Engineer: The target is a LemA domain protein: MEGKEQLTRIVDLASEVRKVLVQESFFNHHPELRGVIENLASAVENLVELQQNKDENAEDRLRYVLAKMKIAHNAILQEKNAFPSH

The starting binder is a nanobody: EVQLLESGGGEVQPGGSLRLSCAASGFTFSDYLMSWYRQAPGKQREWVSEILNEDYIDYAESVKGRFTISRDNAKNTLYLQMSSLRAEDTAVYYCARPESPRGGRPPKSFKLYWGQGTLVTVKP

A model of the two together, with the target as the first chain:
């Protein structure tokens, strides 16, 4: 019961993060970072679904989550290289 | 209606090449991570490769260096260029799409949409 309640809160927070991305003008000016955050939030939501449900396609879902993490990781590394030092 | 139609399969000698295509319709193709899977006779379906865009492409270890995935979003088509084909590459190849788009809220039950498949036979 307590763990399921915590997982529900995690999904709700991830969904709220995605809502903020749409609503805030800062993220419209930084589409690469917006994409990073969107992929990370979606990864969290998918992991919660995997944890809460028996899913005959669990391996496929985990691979999909891994893809989102890799996409976000590659994008943040590109943003790091795009910012000039000093 | 989501439709995925694979083509380009056939019979080929070891070391040969084939190019598979998957025509997609019924959804905004560019929003989705797309995959190739294959199923050899008597075996479980296995993941081969996936692509979102030029910044994200991945391959199963068994096909790296021999297969190239690509997509043309203007033509709603996914491709798999296969070269240096081996007997163990003999399988029905499937184009696959996850149920939800890149940034959409995930469904409770994860599901992939499949095409009908195209048979690749590498002769011994």

Analyst: Every structure and effect on binding here is computed, with nothing measured.

Engineer: The first step puts arginine in place of binder Tyr56, which rests against target Ala67, Lys70 and Ile71, and valine in place of binder Arg105, which hydrogen-bonds to target Ser15. Does the variant lose or gain affinity?

Analyst: It loses predicted affinity, so the starting design remains our template, the best design so far. The variant has no reliable pose. Losing the ring's packing may hurt, but either mutation could be responsible.

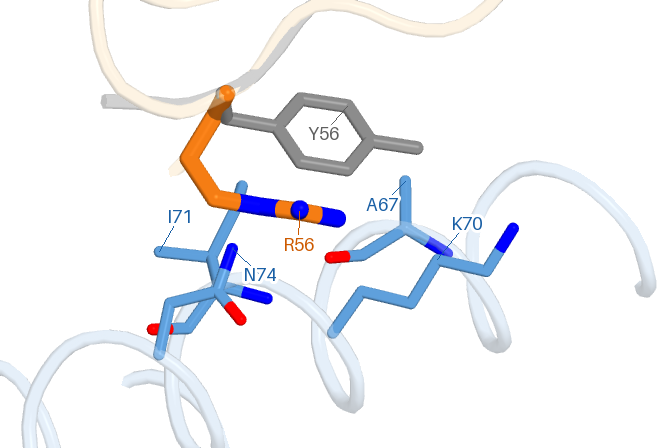
Arginine (orange) in place of binder Tyr56 (gray), overlaid on the template's pose, with target Ala67, Lys70, Ile71 and Asn74 in blue. Dashes in these pictures mark polar contacts in a single prediction; the description keeps to bonds found in a majority of the models.

Engineer: Next come phenylalanine in place of binder Arg102, which has a backbone hydrogen bond with target Lys68, and histidine in place of binder Leu112, which touches target Asp60. Would these CDR3 mutations hurt the grip?

Analyst: No, they should improve it, and both enter the template. Phe102 lies against target Tyr64, Ala67, Lys68 and Ile71, while His112 keeps the Asp60 contact. Covering that helical patch with a ring may outweigh losses elsewhere, including binder Arg45's salt bridge to target Asp60, though neither mutation can be credited alone.

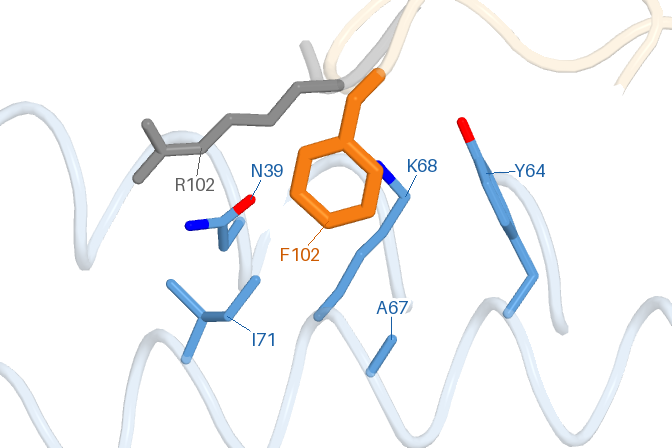
Phenylalanine in place of binder Arg102, with target Tyr64, Ala67, Lys68 and Ile71.

Engineer: Does phenylalanine in place of binder Tyr56, the CDR2 residue on target Ala67, Lys70 and Ile71, sacrifice binding strength?

Analyst: No, predicted strength is preserved, and the template stays. Phenylalanine touches the same residues, suggesting that the ring matters more than its hydroxyl.

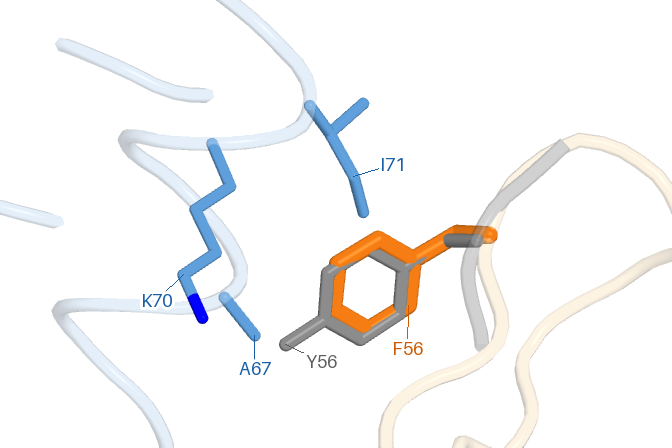
Phenylalanine in place of binder Tyr56, with target Ala67, Lys70 and Ile71.

Engineer: Binder Phe102 covers target Tyr64, Ala67, Lys68 and Ile71. Does tyrosine in its place lose or gain affinity?

Analyst: Neither, by prediction, so Phe102 stays. Tyrosine keeps most of the packing and adds hydrogen bonds, including one to target Asn39. These may only repay the cost of taking polar groups out of water.

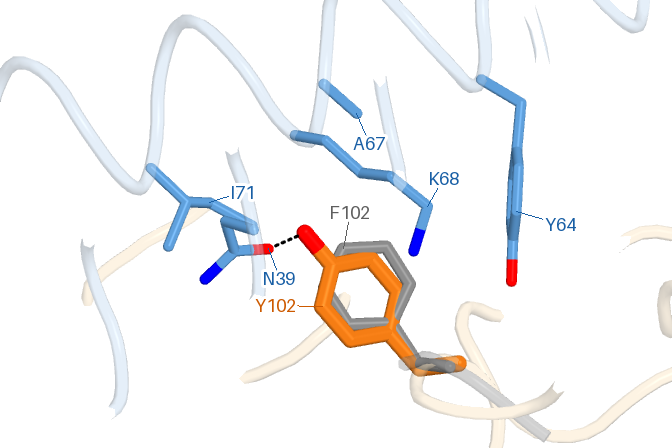
Tyrosine in place of binder Phe102, with target Asn39, Tyr64, Lys68 and Ile71.

Engineer: In CDR3, binder Phe110 sits against target Asp60, Arg61 and Tyr64, with a backbone hydrogen bond to Asn57. Would methionine in its place hurt the grip?

Analyst: No, binding should hold steady, and the template is unchanged. The hydrogen bond goes, but methionine reaches the same helical residues. Its long, flexible, nonpolar chain probably stands in for the ring.

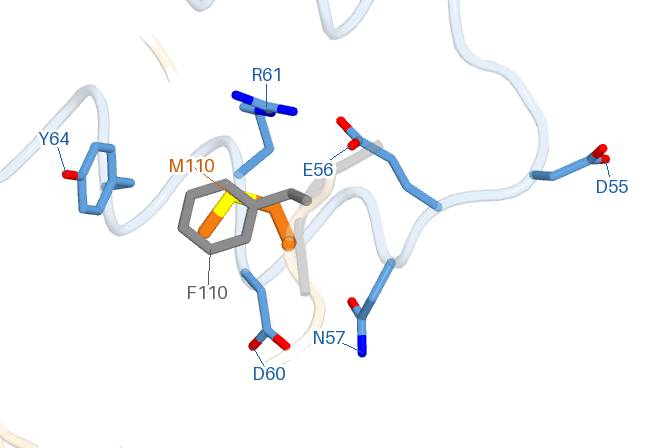
Methionine in place of binder Phe110, with target Asn57, Asp60, Arg61 and Tyr64.

Engineer: Does asparagine in place of binder Phe110, on that same patch, sacrifice strength?

Analyst: Yes, the predicted loss is large, so Phe110 stays. No dependable pose emerges, but a short polar amide presumably cannot supply the ring's packing.

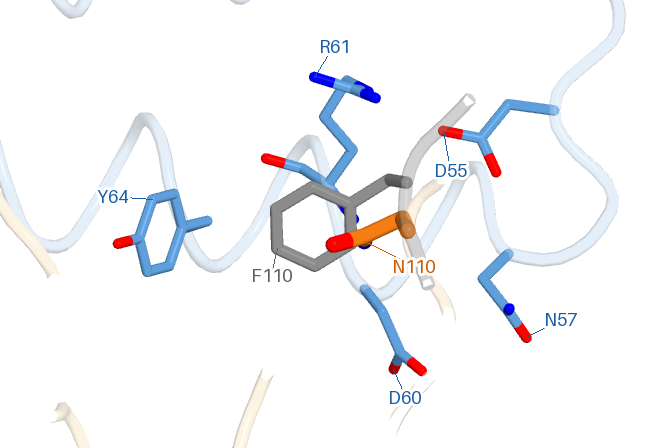
Asparagine in place of binder Phe110, with target Asp60, Arg61 and Tyr64.

Engineer: Now take phenylalanine in place of binder Pro98, which touches target Tyr64, and tyrosine in place of binder Arg105, currently salt-bridged to target Glu45. Is affinity lost or gained?

Analyst: Computed affinity is lost, and neither mutation is kept. Phe98 still meets target Tyr64, but Tyr105 only grazes target Val11, Arg18 and Glu45. Binder Pro106 and Phe110 also lose contacts, so either mutation may unsettle CDR3.

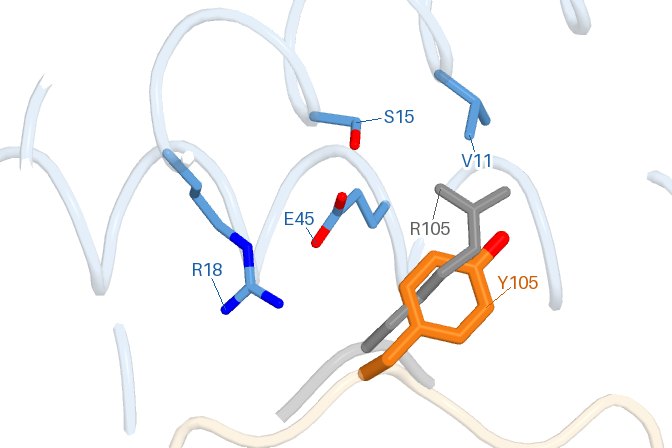
Tyrosine in place of binder Arg105, with target Val11, Ser15, Arg18 and Glu45.

Engineer: In CDR2, binder Glu50 leans on target Arg63, and binder Asp58 forms a salt bridge with target Lys70. Would tyrosine in place of each hurt the grip?

Analyst: Yes, it is expected to weaken binding, so the template keeps both acids. Tyr50 hydrogen-bonds to the backbone of target Arg63, and Tyr58 meets target Ala67 and Lys70, which binder Tyr56 no longer touches. The lost salt bridge or crowding among the rings could explain it.

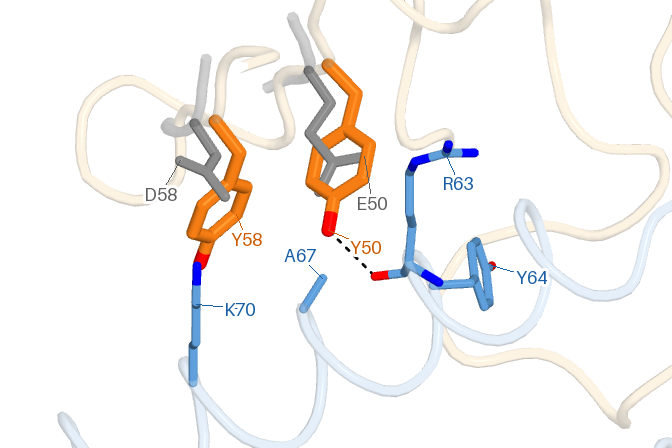
Tyrosines in place of binder Glu50 and Asp58, with target Arg63, Ala67 and Lys70.

Engineer: The next step puts lysine in place of binder Tyr56, on target Ala67, Lys70 and Ile71, and asparagine in place of binder Lys111, which just brushes target Asn57. Does that sacrifice strength?

Analyst: Yes, predicted strength falls sharply, and both mutations are dropped. There is no trustworthy pose to inspect. Trading a ring for a positive charge near target Lys70 is a plausible cause, as with arginine earlier, but both came with another mutation.

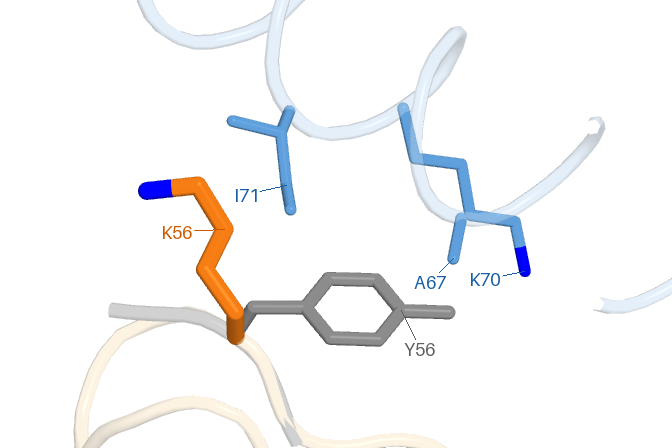
Lysine in place of binder Tyr56, overlaid on the template's pose, with target Ala67, Lys70 and Ile71.

Engineer: Consider phenylalanine in place of binder Leu33, a CDR1 contact with target Tyr64, plus arginine in place of binder Lys108, which has a backbone hydrogen bond with target Arg61. Does affinity fall or rise?

Analyst: Modelled affinity falls, so the template stands. Arg108 keeps that bond and Phe33 touches target Tyr64 and Ala67, but binder Pro98 loses its Tyr64 contact. The bulkier ring may displace its neighbour, although an effect of the arginine cannot be excluded.

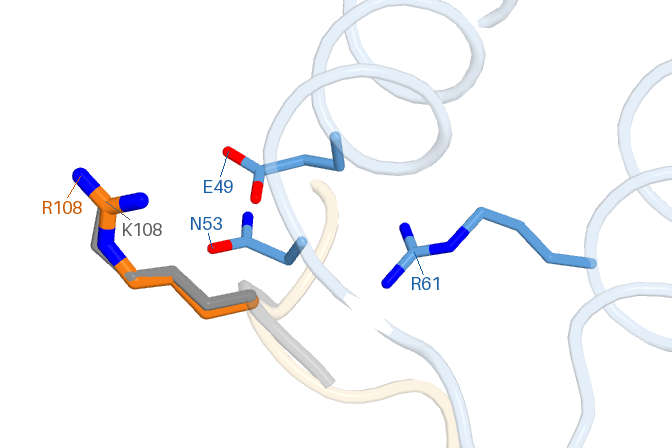
Arginine in place of binder Lys108, with target Glu49, Asn53 and Arg61.

Engineer: Would glutamine in place of binder Glu50, which lies against target Arg63, hurt the grip?

Analyst: No, binding should hold steady, and Glu50 stays. Glutamine makes the same contact, so shape seems to count for more than charge here.

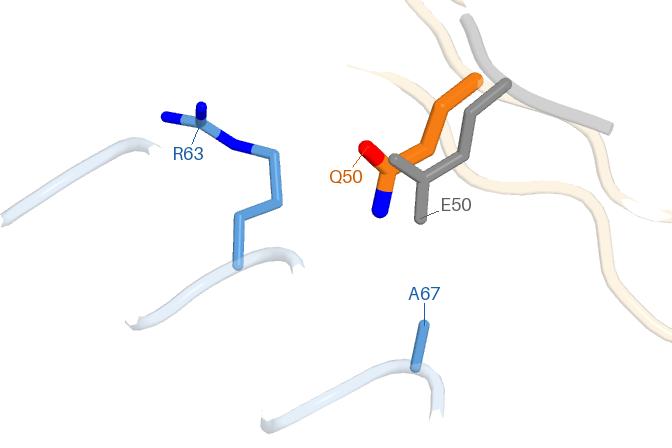
Glutamine in place of binder Glu50, with target Arg63 and Ala67.

Engineer: In CDR3, binder Gly103 only skims target Arg18, Ser42, Tyr64 and Lys68. Does lysine in its place sacrifice strength?

Analyst: No, predicted strength improves, and Lys103 joins the template. It reaches target Glu38, probably adding packing that glycine cannot offer. The opposite charges may help, though no salt bridge appears.

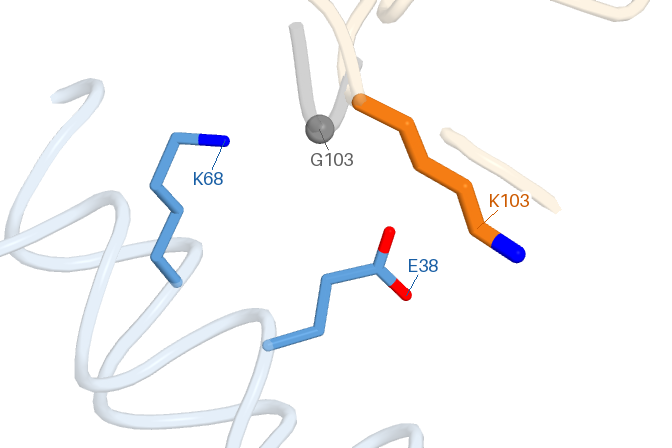
Lysine in place of binder Gly103, with target Glu38 and Lys68.

Engineer: Binder Arg105 now sits near target Arg18, another positive charge. Does lysine in place of Arg105 lose or gain affinity?

Analyst: Neither gain nor loss is predicted, so the template holds. Lysine hardly reaches target Arg18 and is still positive, which probably leaves the charge mismatch unresolved.

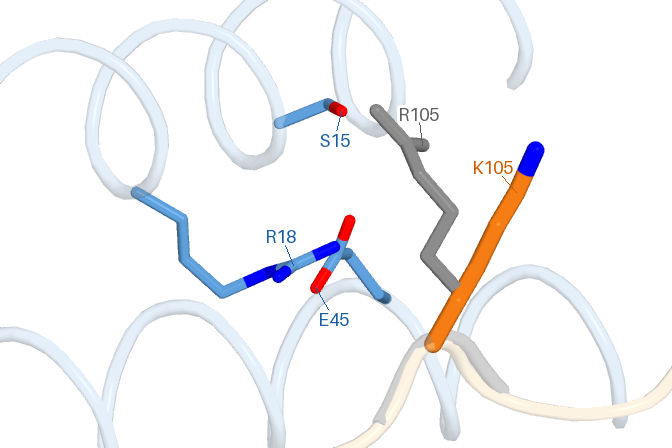
Lysine in place of binder Arg105, with target Ser15, Arg18 and Glu45.

Engineer: Would aspartate in place of binder Arg105, beside that same target Arg18, hurt the grip?

Analyst: No, it should improve it, and Asp105 enters the template. It forms salt bridges with target Arg18 and Lys19, while binder Lys103 gains a backbone hydrogen bond with Arg18. Turning repulsion into attraction apparently outweighs having target Glu45 nearby.

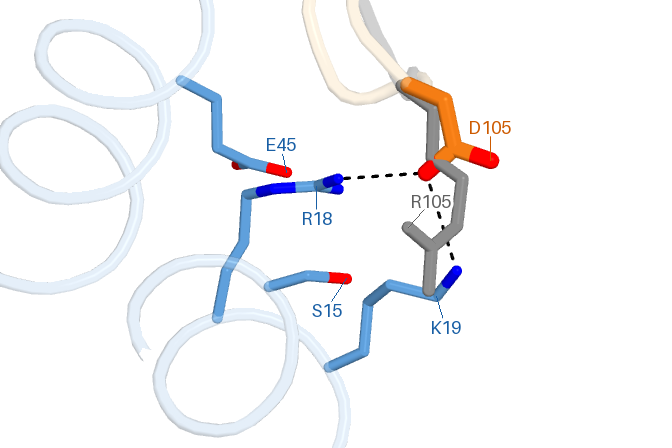
Aspartate in place of binder Arg105, with target Arg18, Lys19 and Glu45.

Engineer: Does glycine in place of binder Pro101, a CDR3 residue in faint contact with target Tyr64, sacrifice strength?

Analyst: No, computed strength is preserved, and Pro101 stays. Glycine's contact is just as faint, suggesting that the proline ring contributes little.

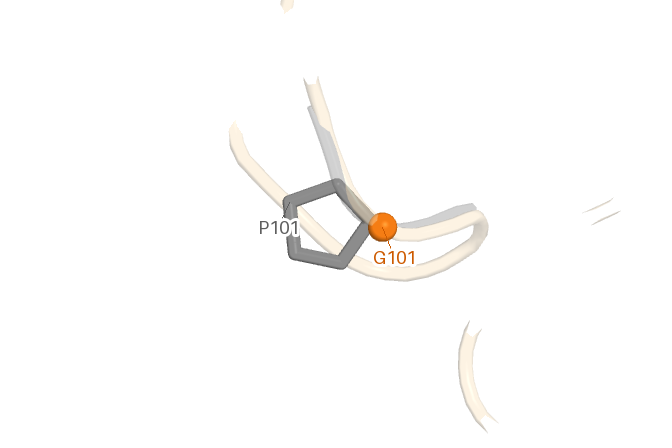
Glycine in place of binder Pro101, with no target residue near enough to draw.

Engineer: Binder Phe110 still covers target Asp60, Arg61 and Tyr64, with backbone hydrogen bonds to the target's loop at Asp55 and Asn57. Does isoleucine in its place lose or gain affinity?

Analyst: It loses a great deal of predicted affinity, so Phe110 remains. Isoleucine touches the same helical residues, but its backbone bonding shifts to target Glu56, and binder Tyr37 and His112 lose their packing against target Asp60. Unlike methionine, isoleucine branches next to the backbone, which may change how the loop sits.

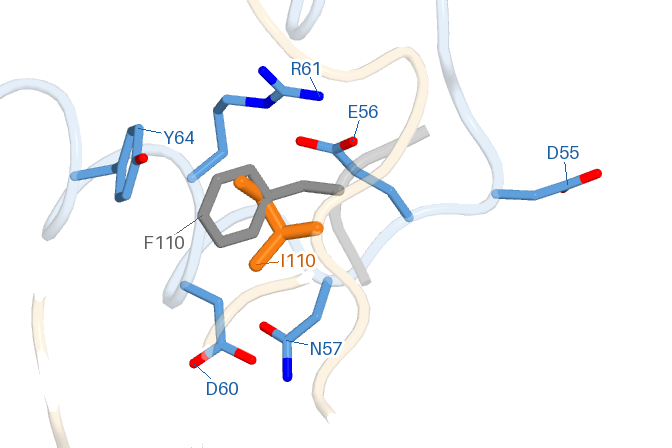
Isoleucine in place of binder Phe110, with target Glu56, Asp60, Arg61 and Tyr64.

Engineer: Which design is best overall?

Analyst: The template carrying Phe102, Lys103, Asp105 and His112. It is predicted to bind far better than the start, with a confidently modelled interface.

Its sequence is: EVQLLESGGGEVQPGGSLRLSCAASGFTFSDYLMSWYRQAPGKQREWVSEILNEDYIDYAESVKGRFTISRDNAKNTLYLQMSSLRAEDTAVYYCARPESPFKGDPPKSFKHYWGQGTLVTVKP

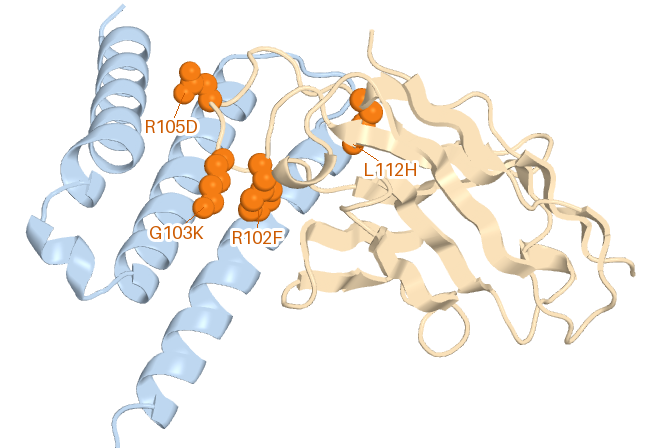
The final complex, with the target pale blue, the binder pale orange and side chains that differ from the start as orange spheres.

Engineer: What does this target want from a binder?

Analyst: The predictions favor nonpolar packing along the target's helical face from Asp60 to Ile71. On the binder, that means phenylalanine or tyrosine at 56 and 102, and phenylalanine or methionine at 110. Around that core they favor complementary charges: binder Asp105 by target Arg18 and Lys19, binder Lys103 by target Glu38, and probably binder Asp58 by target Lys70.

They clearly disfavor short, polar asparagine and branched isoleucine at binder position 110. Positive charge at 56 and extra rings at 33, 50, 58, 98 or 105 also look worth avoiding, though that evidence comes only from paired mutations.